Side-chain changes in a minibinder against a DUF2384 protein

The target is a DUF2384 domain-containing protein from Endobacter medicaginis. Its binding site is a mostly helical patch of alanines and leucines, with acidic residues on one side and several arginines on the other.

Target sequence: MSTPAASSDTPTDAESAAAVKAVLALMERWQLSDSQQCAVLGIDAAQLAEWRAGRVELRPVDARSLGLLLSIHRSLRMAFTDPERGYAWVRKPNEAFAGRSALNVMCEPGGLERVAAYLAAEIMIQ

Starting binder, 66 residues: SIEEIIADLTEEERAIFRFLRSQYRKKGEDMAKELGEPIAPFVEAFLKGQAPVIKASAKDIVAVIN

Structure prediction before any mutation:
Amino acid sequence: MSTPAASSDTPTDAESAAAVKAVLALMERWQLSDSQQCAVLGIDAAQLAEWRAGRVELRPVDARSLGLLLSIHRSLRMAFTDPERGYAWVRKPNEAFAGRSALNVMCEPGGLERVAAYLAAEIMIQ
Amino acid sequence: SIEEIIADLTEEERAIFRFLRSQYRKKGEDMAKELGEPIAPFVEAFLKGQAPVIKASAKDIVAVIN
């Protein structure tokens, strides 16, 4: 039942640290509070403090959340020439989310997937 | 090839590229299972097709840090 090592999808420590550093910087650009960062990442405040200190260990669900956040950023970079407009978009009330912001949706269980899918569909339609 | 695609990336960009590629590999494996395709060749083709997008993403992401 062992998984072949060559097909492992486990990031190295350096890769994990780089992804966390990038997402923490991204969420500062989105102007998220600490509680919003915890909700979006699905981690508690103690774990967030560890990541900020550079002590990074990722569960598979953590790596998936980081990947989804980075894909949201990429979609916004495709949608907006000015990166600042993409950062602002995350906080804006949005009719596609019943008047809530994408940030509000991302704080909910399954919300990262919803926002990522919405943006991917919007890019494809255009 | 992957090595040619990432040859001009910085060390930090390569780390992000490889992180994203690991997530895309997992996504490709899930897609292959859902479609009933042989996993290894499907994932290889999927990752090859996604490599330019992943590279662009890595560059955009490192720009956020710096």
């Amino acid at each position: 039942m062992s998984t072949p090592a060559a097909s492992s999808d486990t990031p190295t420590d350096a890769e994990s640290a780089a992804a966390v550093k990038a997402v923490l910087a991204l969420m500062e650009r989105w102007q998220l509070s600490d509680s919003q960062q915890c909700a979006v990442l699905g981690i508690d405040a103690a774990q967030l403090a560890e990541w900020r200190a550079g002590r990074v260990e990722l569960r598979p669900v953590d790596a998936r959340s980081l990947g989804l956040l980075l894909s949201i950023h990429r979609s916004l970079r495709m949608a907006f020439t000015d990166p600042e407009r993409g950062y602002a978009w995350v906080r804006k009330p949005n009719e596609a989310f019943a008047g809530r912001s994408a940030l509000n949706v991302m704080c909910e269980p399954g919300g990262l997937e919803r926002v990522a899918a919405y943006l991917a569909a919007e890019i494809m339609i255009q | 090839s992957i090595e040619e695609i990432i040859a001009d990336l910085t060390e930090e960009e390569r780390a992000i590229f490889r992180f994203l590629r690991s997530q895309y590999r997992k996504k490709g494996e899930d897609m292959a299972k859902e479609l009933g395709e042989p996993i290894a060749p499907f994932v290889e083709a999927f990752l090859k097709g996604q490599a330019p997008v992943i590279k662009a993403s890595a560059k955009d992401i490192v720009a956020v840090i710096n």

The binder meets this patch with its second and third helices. Each candidate below is built on the working design, meaning the best one so far. None of these binders has been made or tested, so all structures and binding outcomes are predictions.

1. The E12Y and L20A variant, modelled with the target, is seemingly a far weaker binder. In the working design, binder Glu12 forms a salt bridge with target Lys21, and binder Leu20 rests against target Leu70. The variant has no reliable pose. Losing the charge pair, the hydrophobic contact or both could be responsible.

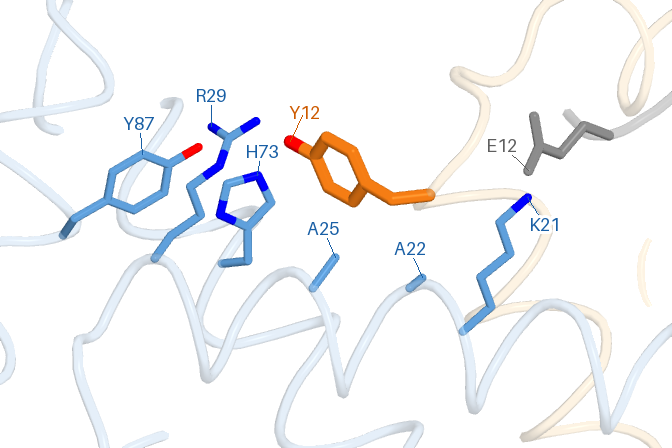
E12Y laid onto the earlier pose near target Lys21 and Ala25, with the old side chain gray, the new one orange and target residues blue. Here and below, any dashes link polar atoms that lie close in one sampled model; a bond that most other predictions lack is treated as absent in the text.

2. The predicted effect of E12D and E29Q, judged against the working design, is neutral. The binder's shorter Asp12 loses the bridge to target Lys21, while its Gln29 replaces a like-charge encounter with target Asp9 with a hydrogen bond. These effects may cancel, or both may be small. Neither change is kept.

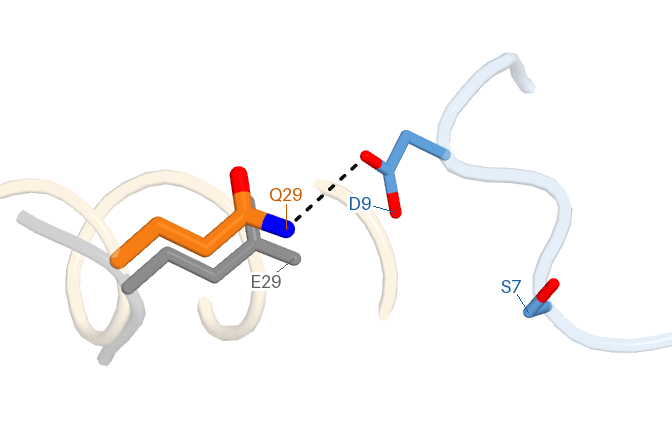
E29Q beside target Ser7 and Asp9.

3. With E12D and A56P, predicted binding comes out far weaker. No convincing complex forms in the model. Binder Ala56 only grazes target Arg74, but it sits in helix 3, where proline would disrupt backbone hydrogen bonding. Since E12D is tolerated in candidate 2, the proline is the likelier cause.

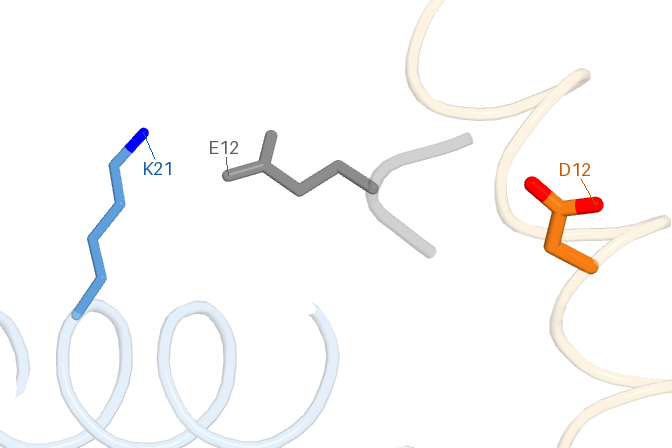
E12D overlaid on the earlier pose, beside target Lys21.

4. Here's the takeaway for S22K: predicted binding improves. Binder Ser22, in helix 2, hardly reaches target Asp9 and Pro11. Lysine lies along target Ser8, Asp9 and Thr10, hydrogen-bonds to the Thr10 backbone and forms a salt bridge with target Glu15. A long, positive side chain appears to suit this acidic edge, and S22K joins the working design.

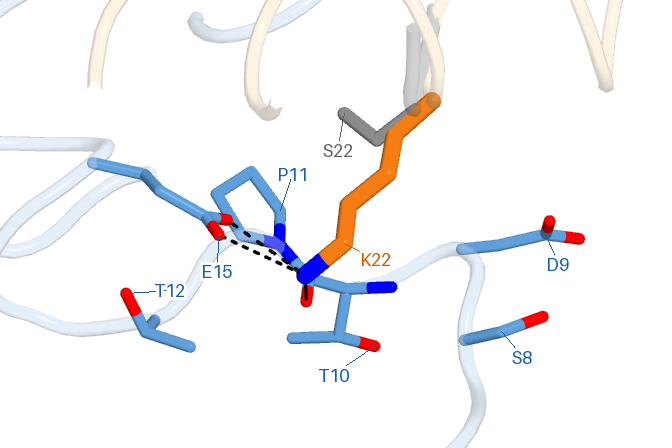
S22K among target Ser8, Asp9, Thr10 and Glu15.

5. Modelled in complex, the E12I and K22Q variant looks like a much weaker binder. The pose shifts, with binder Ile12 against target Ala18 and Ala19, and binder Gln22 touching only target Asp9. Both positions lose their salt bridges, which plausibly helped hold helix 2 in place.

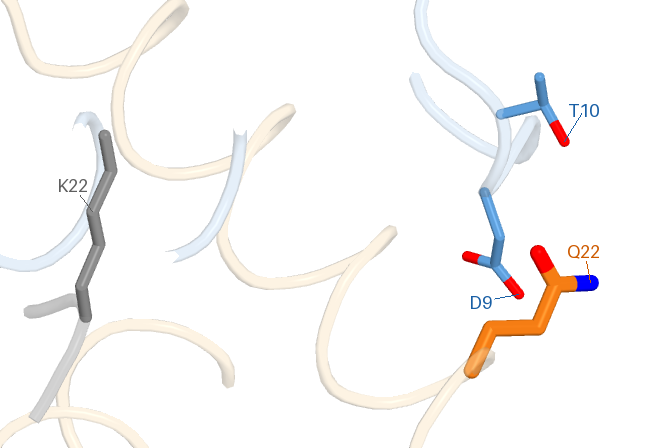
K22Q near target Asp9 and Thr10, with the old binder laid onto the new pose.

6. The effect of F19L on computed binding is a large reduction. From helix 2, binder Phe19 reaches target Pro11, Glu15, Ala19, Ala63, Leu66 and Leu70. Leucine keeps only Pro11, and binder Lys22 also stops packing against target Thr10. Being hydrophobic is apparently not enough to fill the space of a broad, flat ring.

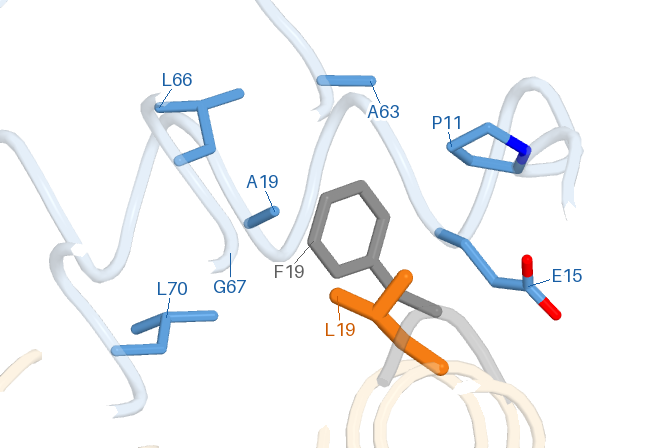
F19L with target Pro11, Ala63, Leu66 and Leu70.

7. With A15R and A63I, binding is predicted to be far weaker. The binder's Ala15 lightly brushes target Ala14, Glu15 and Ala18, and its Ala63 just reaches target Arg29. The variant cannot be placed with confidence. Crowding by either larger side chain is possible, but the contacts don't settle it.

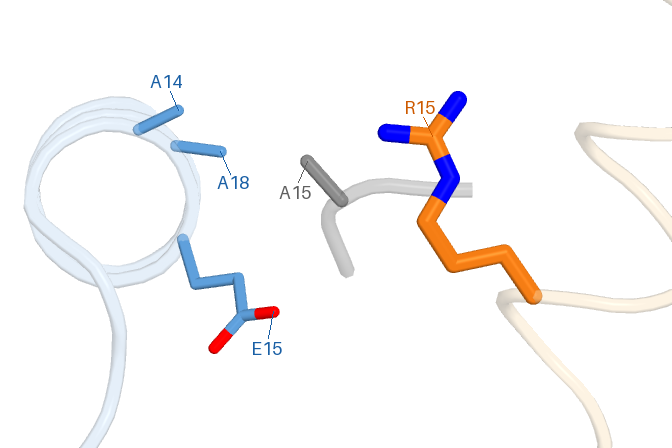
A15R superimposed on the earlier pose, by target Ala14, Glu15 and Ala18.

8. The takeaway for R18N and F19M is that predicted binding deteriorates sharply. Binder Asn18 keeps the arginine's contact with target Glu15 and adds a hydrogen bond. Binder Met19 holds target Pro11, Glu15 and Ala19 but loses Ala63, Leu66 and Leu70, and binder Lys22 lets go of target Thr10. The resemblance to F19L points to the missing ring.

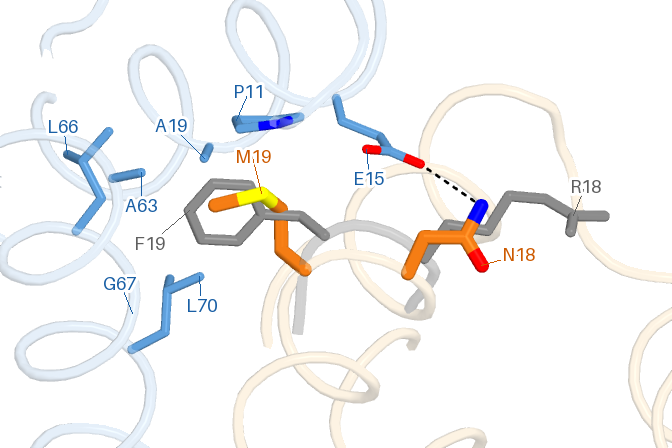
R18N and F19M with target Pro11, Glu15, Ala19 and Leu66.

9. The D60L and V64L variant, modelled with the target, is seemingly a stronger binder. In helix 3, binder position 60 trades a salt bridge with target Arg74 for packing against target His73 and Arg77. Binder Leu64 keeps the valine's contacts with target Leu26 and His73 and its backbone hydrogen bond to target Arg29, and now leans on Arg29 instead of Ala25. Histidine rings and arginine stems offer surfaces that leucine can cover, which may explain the gain. Both changes carry forward.

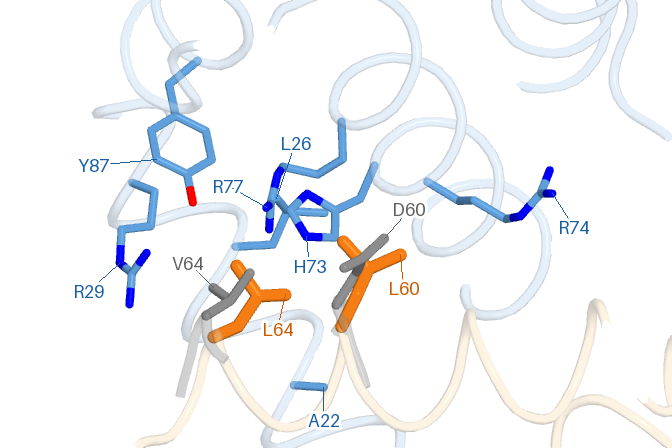
D60L and V64L against target Leu26, Arg29, His73, Arg74 and Arg77.

10. Judged against the working design, the predicted effect of I16R and K26V is a large reduction in binding. Binder Ile16 normally sits on target Ala18, and binder Lys26 on target Asp9. No dependable pose emerges. Arginine may fit poorly on that nonpolar spot, while valine removes a positive charge near the acidic edge.

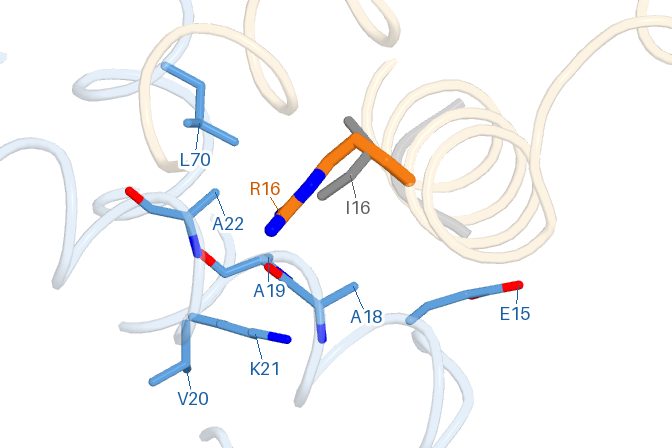
I16R placed on the earlier pose, near target Ala18, Ala19 and Ala22.

11. With A15S and A63G, computed binding comes out about equal to the working design's. Like the alanines they replace, binder Ser15 skims target Ala14, Glu15 and Ala18, and binder Gly63 skims target Arg29. Small residues seem acceptable here, but neither change is adopted.

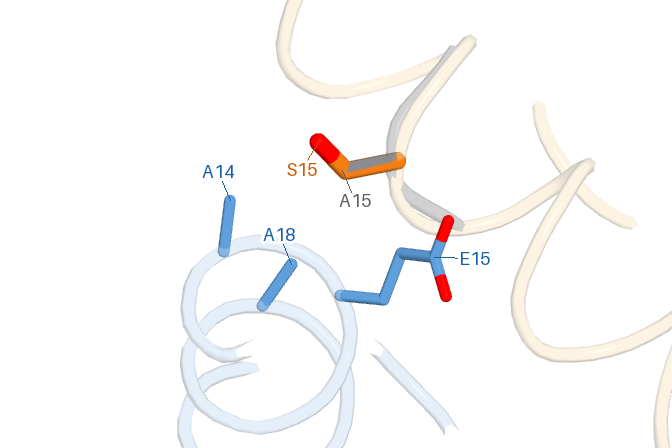
A15S beside target Ala14, Glu15 and Ala18.

12. Here's the takeaway for I16E and K22F: expected binding deteriorates badly. The model finds no trustworthy pose. Glutamate puts a charge where binder Ile16 meets target Ala18, and phenylalanine cannot make binder Lys22's polar bonds to target Thr10 and Glu15. Either could account for the loss.

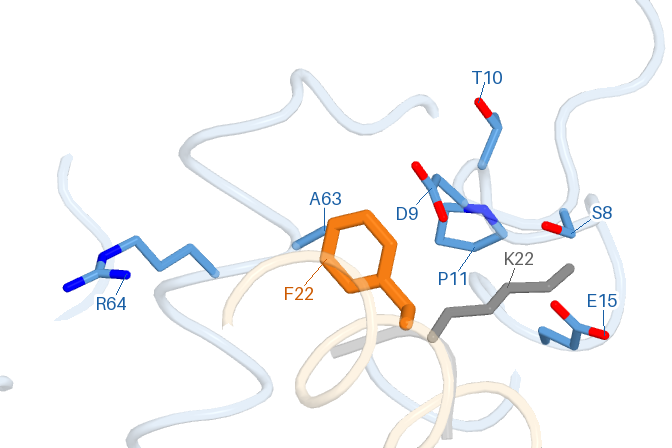
K22F laid onto the earlier pose, near target Asp9, Thr10 and Glu15.

13. The modelled F19K variant appears to be a far weaker binder. It has no well-defined placement on the target. Lysine removes the binder's ring from a largely nonpolar pocket lined by target Pro11, Ala19, Ala63 and Leu66, where burying a charge would probably be costly.

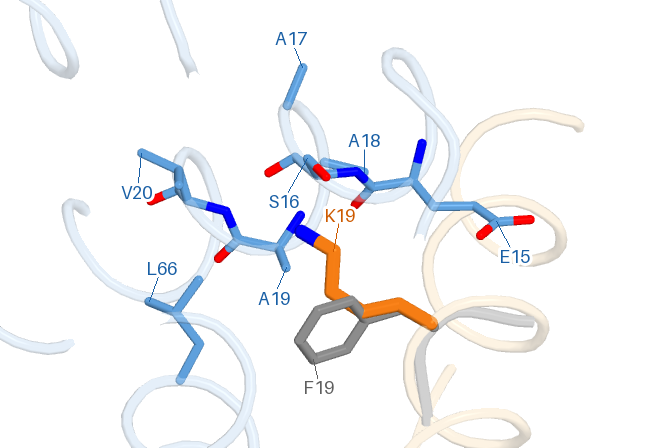
F19K overlaid on the earlier pose, among target Glu15, Ala19 and Leu66.

14. The effect of R18I and F19Y on predicted binding is a reduction. Binder Ile18 still touches target Glu15. Binder Tyr19 keeps much of the phenylalanine's packing and hydrogen-bonds to the backbone of target Ala63, but loses target Leu66 and Leu70. Retaining a ring may explain why this drop is milder than the others at position 19, though R18I's share is unknown.

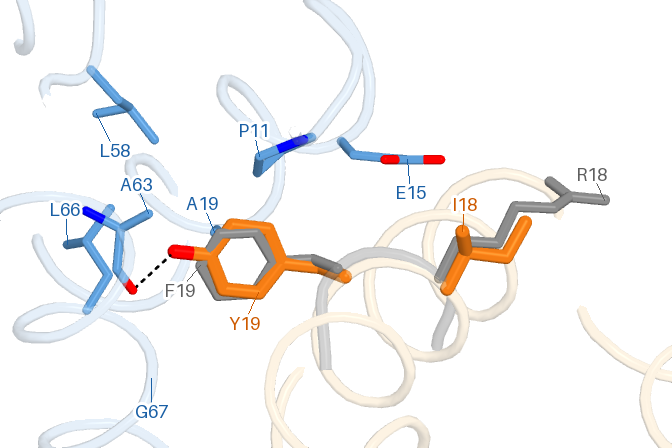
R18I and F19Y with target Pro11, Glu15, Ala63 and Leu66.

15. With L64M, predicted binding comes out about the same. Binder Met64 keeps the leucine's contacts and adds target Ala25 and Tyr87, while binder Ile65 slips off target Lys21. The wider reach brings no evident benefit, so leucine stays.

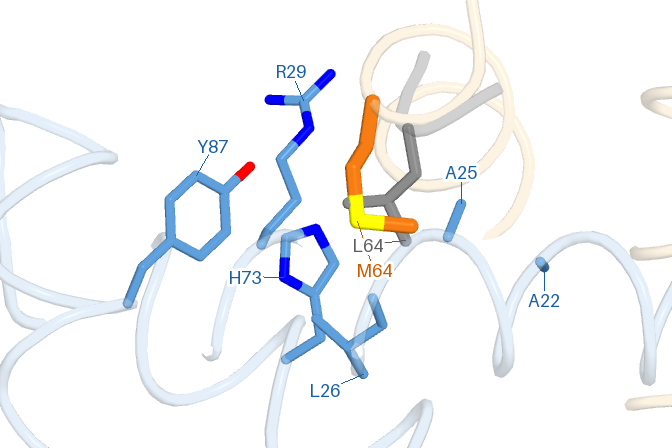
L64M among target Ala25, Leu26, Arg29, His73 and Tyr87.

16. For L64V, the takeaway is that computed binding holds steady. The binder's original valine contacts target Ala25, Leu26 and His73 and preserves the backbone hydrogen bond to target Arg29. Undoing this half of candidate 9 costs nothing apparent, which suggests D60L supplied that gain. The working design keeps Leu64.

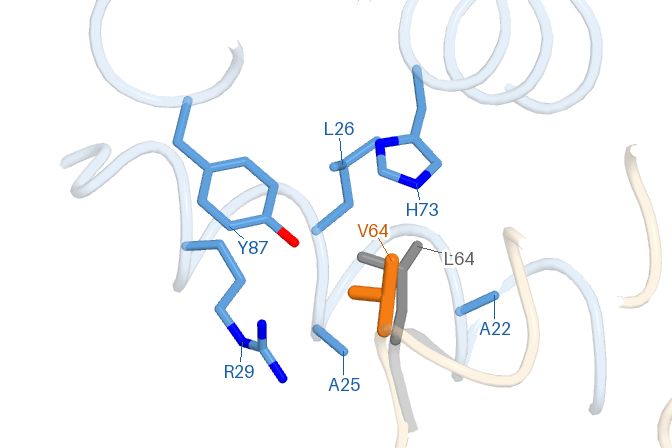
L64V near target Ala25, Leu26, Arg29 and His73.

17. The E12Q and L64Y variant, modelled in complex, seems a much weaker binder. Binder Gln12 gives up the salt bridge and scarcely meets target Lys21. Binder Tyr64 retains the leucine's contacts, reaches target Arg77 and hydrogen-bonds to target Tyr87. Those added contacts don't explain the drop, though fitting in a bulky, polar-tipped ring may carry a cost.

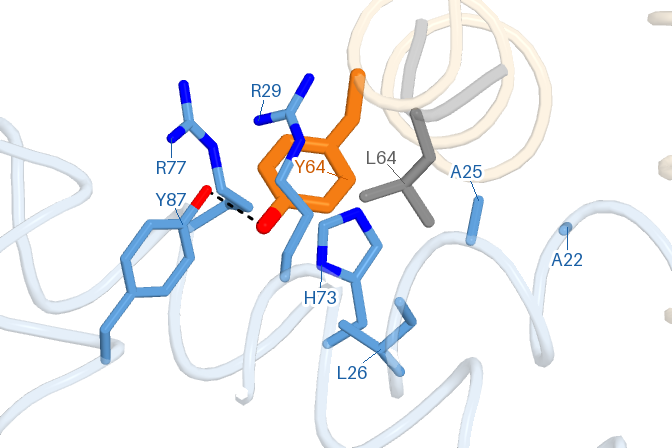
L64Y with target Arg29, His73, Arg77 and Tyr87.

18. The predicted effect of E12Q and V53L, against the working design, is neutral. Binder Gln12 again loses the bridge to target Lys21. In helix 3, binder Leu53 meets target Arg74 more fully than valine does, but binder Ser57 loses its hydrogen bond to that arginine. Neither change is kept. Tolerance of E12Q here makes L64Y the likelier problem in candidate 17.

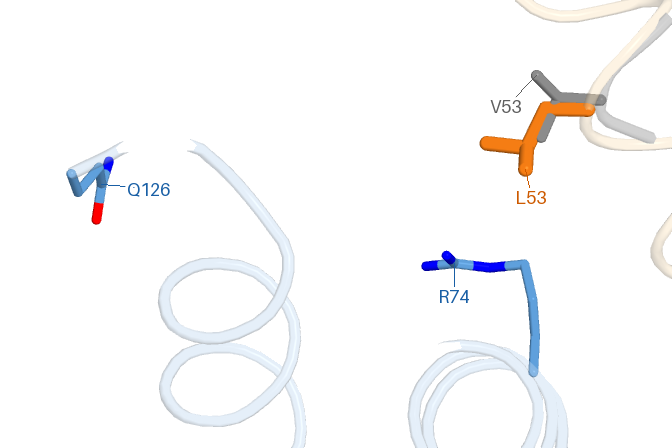
V53L beside target Arg74 and Gln126.

19. With R18F and I61A, predicted binding comes out stronger. Binder Phe18 still lies against target Glu15, and binder Ala61 against target Leu70. Elsewhere, the binder's Ala15 settles onto target Glu15 and its Val53 onto target Arg74, while its Phe19 loses target Leu70 and its Ser57 loses the hydrogen bond to Arg74. The helices may seat a little differently, but neither change can take the credit alone. Both are kept.

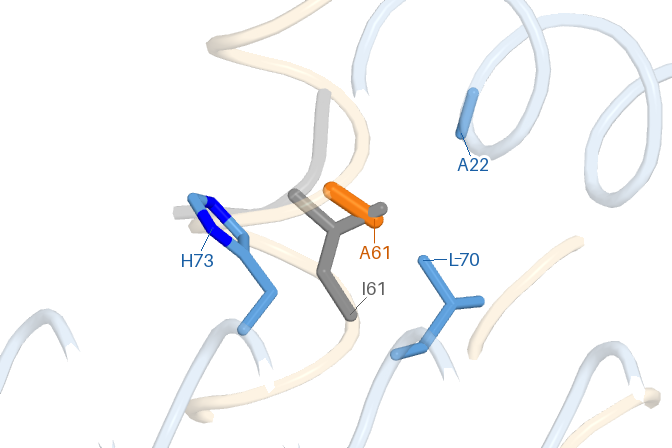
I61A with target Ala22, Leu70 and His73.

The best design overall is candidate 19, which carries R18F, S22K, D60L, I61A and V64L. It is predicted to bind far better than the starting binder, and its interface is modelled with confidence.

Final sequence: SIEEIIADLTEEERAIFFFLRKQYRKKGEDMAKELGEPIAPFVEAFLKGQAPVIKASAKLAVALIN

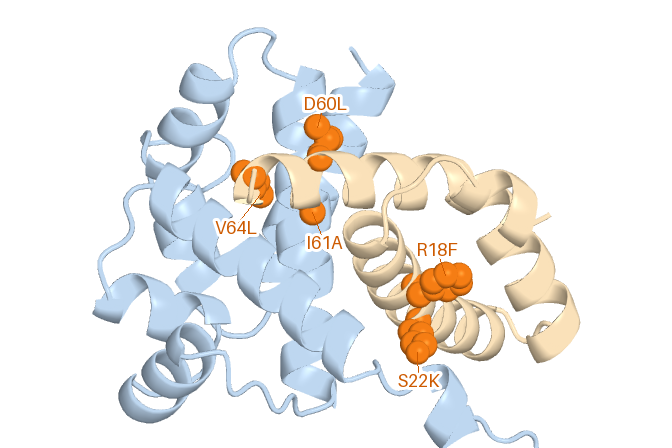
The final complex, with the target pale blue, the binder pale orange and side chains that differ from the start as orange spheres.

On binder helix 2, the predictions favor phenylalanine at 19, in the pocket formed by target Pro11, Ala19, Leu58, Ala63 and Leu66, and lysine at 22, reaching target Thr10 and Glu15. Binder Ile16 and Leu20 supply nonpolar contacts that look worth keeping, although each is only replaced alongside another change. The salt bridge from binder Glu12 seems dispensable in some combinations.

On binder helix 3, they favor leucine at 60, against target Arg74 and Arg77, and a moderate hydrophobic residue at 64, where valine, leucine and methionine fare alike. Alanine at 61 is favored as a pair with phenylalanine at 18, and small residues are the safer choice at binder positions 15 and 63.

The predictions argue against replacing binder Phe19 or Lys22 and, less certainly, against a charge at 16, proline at 56 or tyrosine at 64. An extra hydrogen bond does not by itself mean stronger predicted binding, particularly when it comes at the expense of packing in the pocket.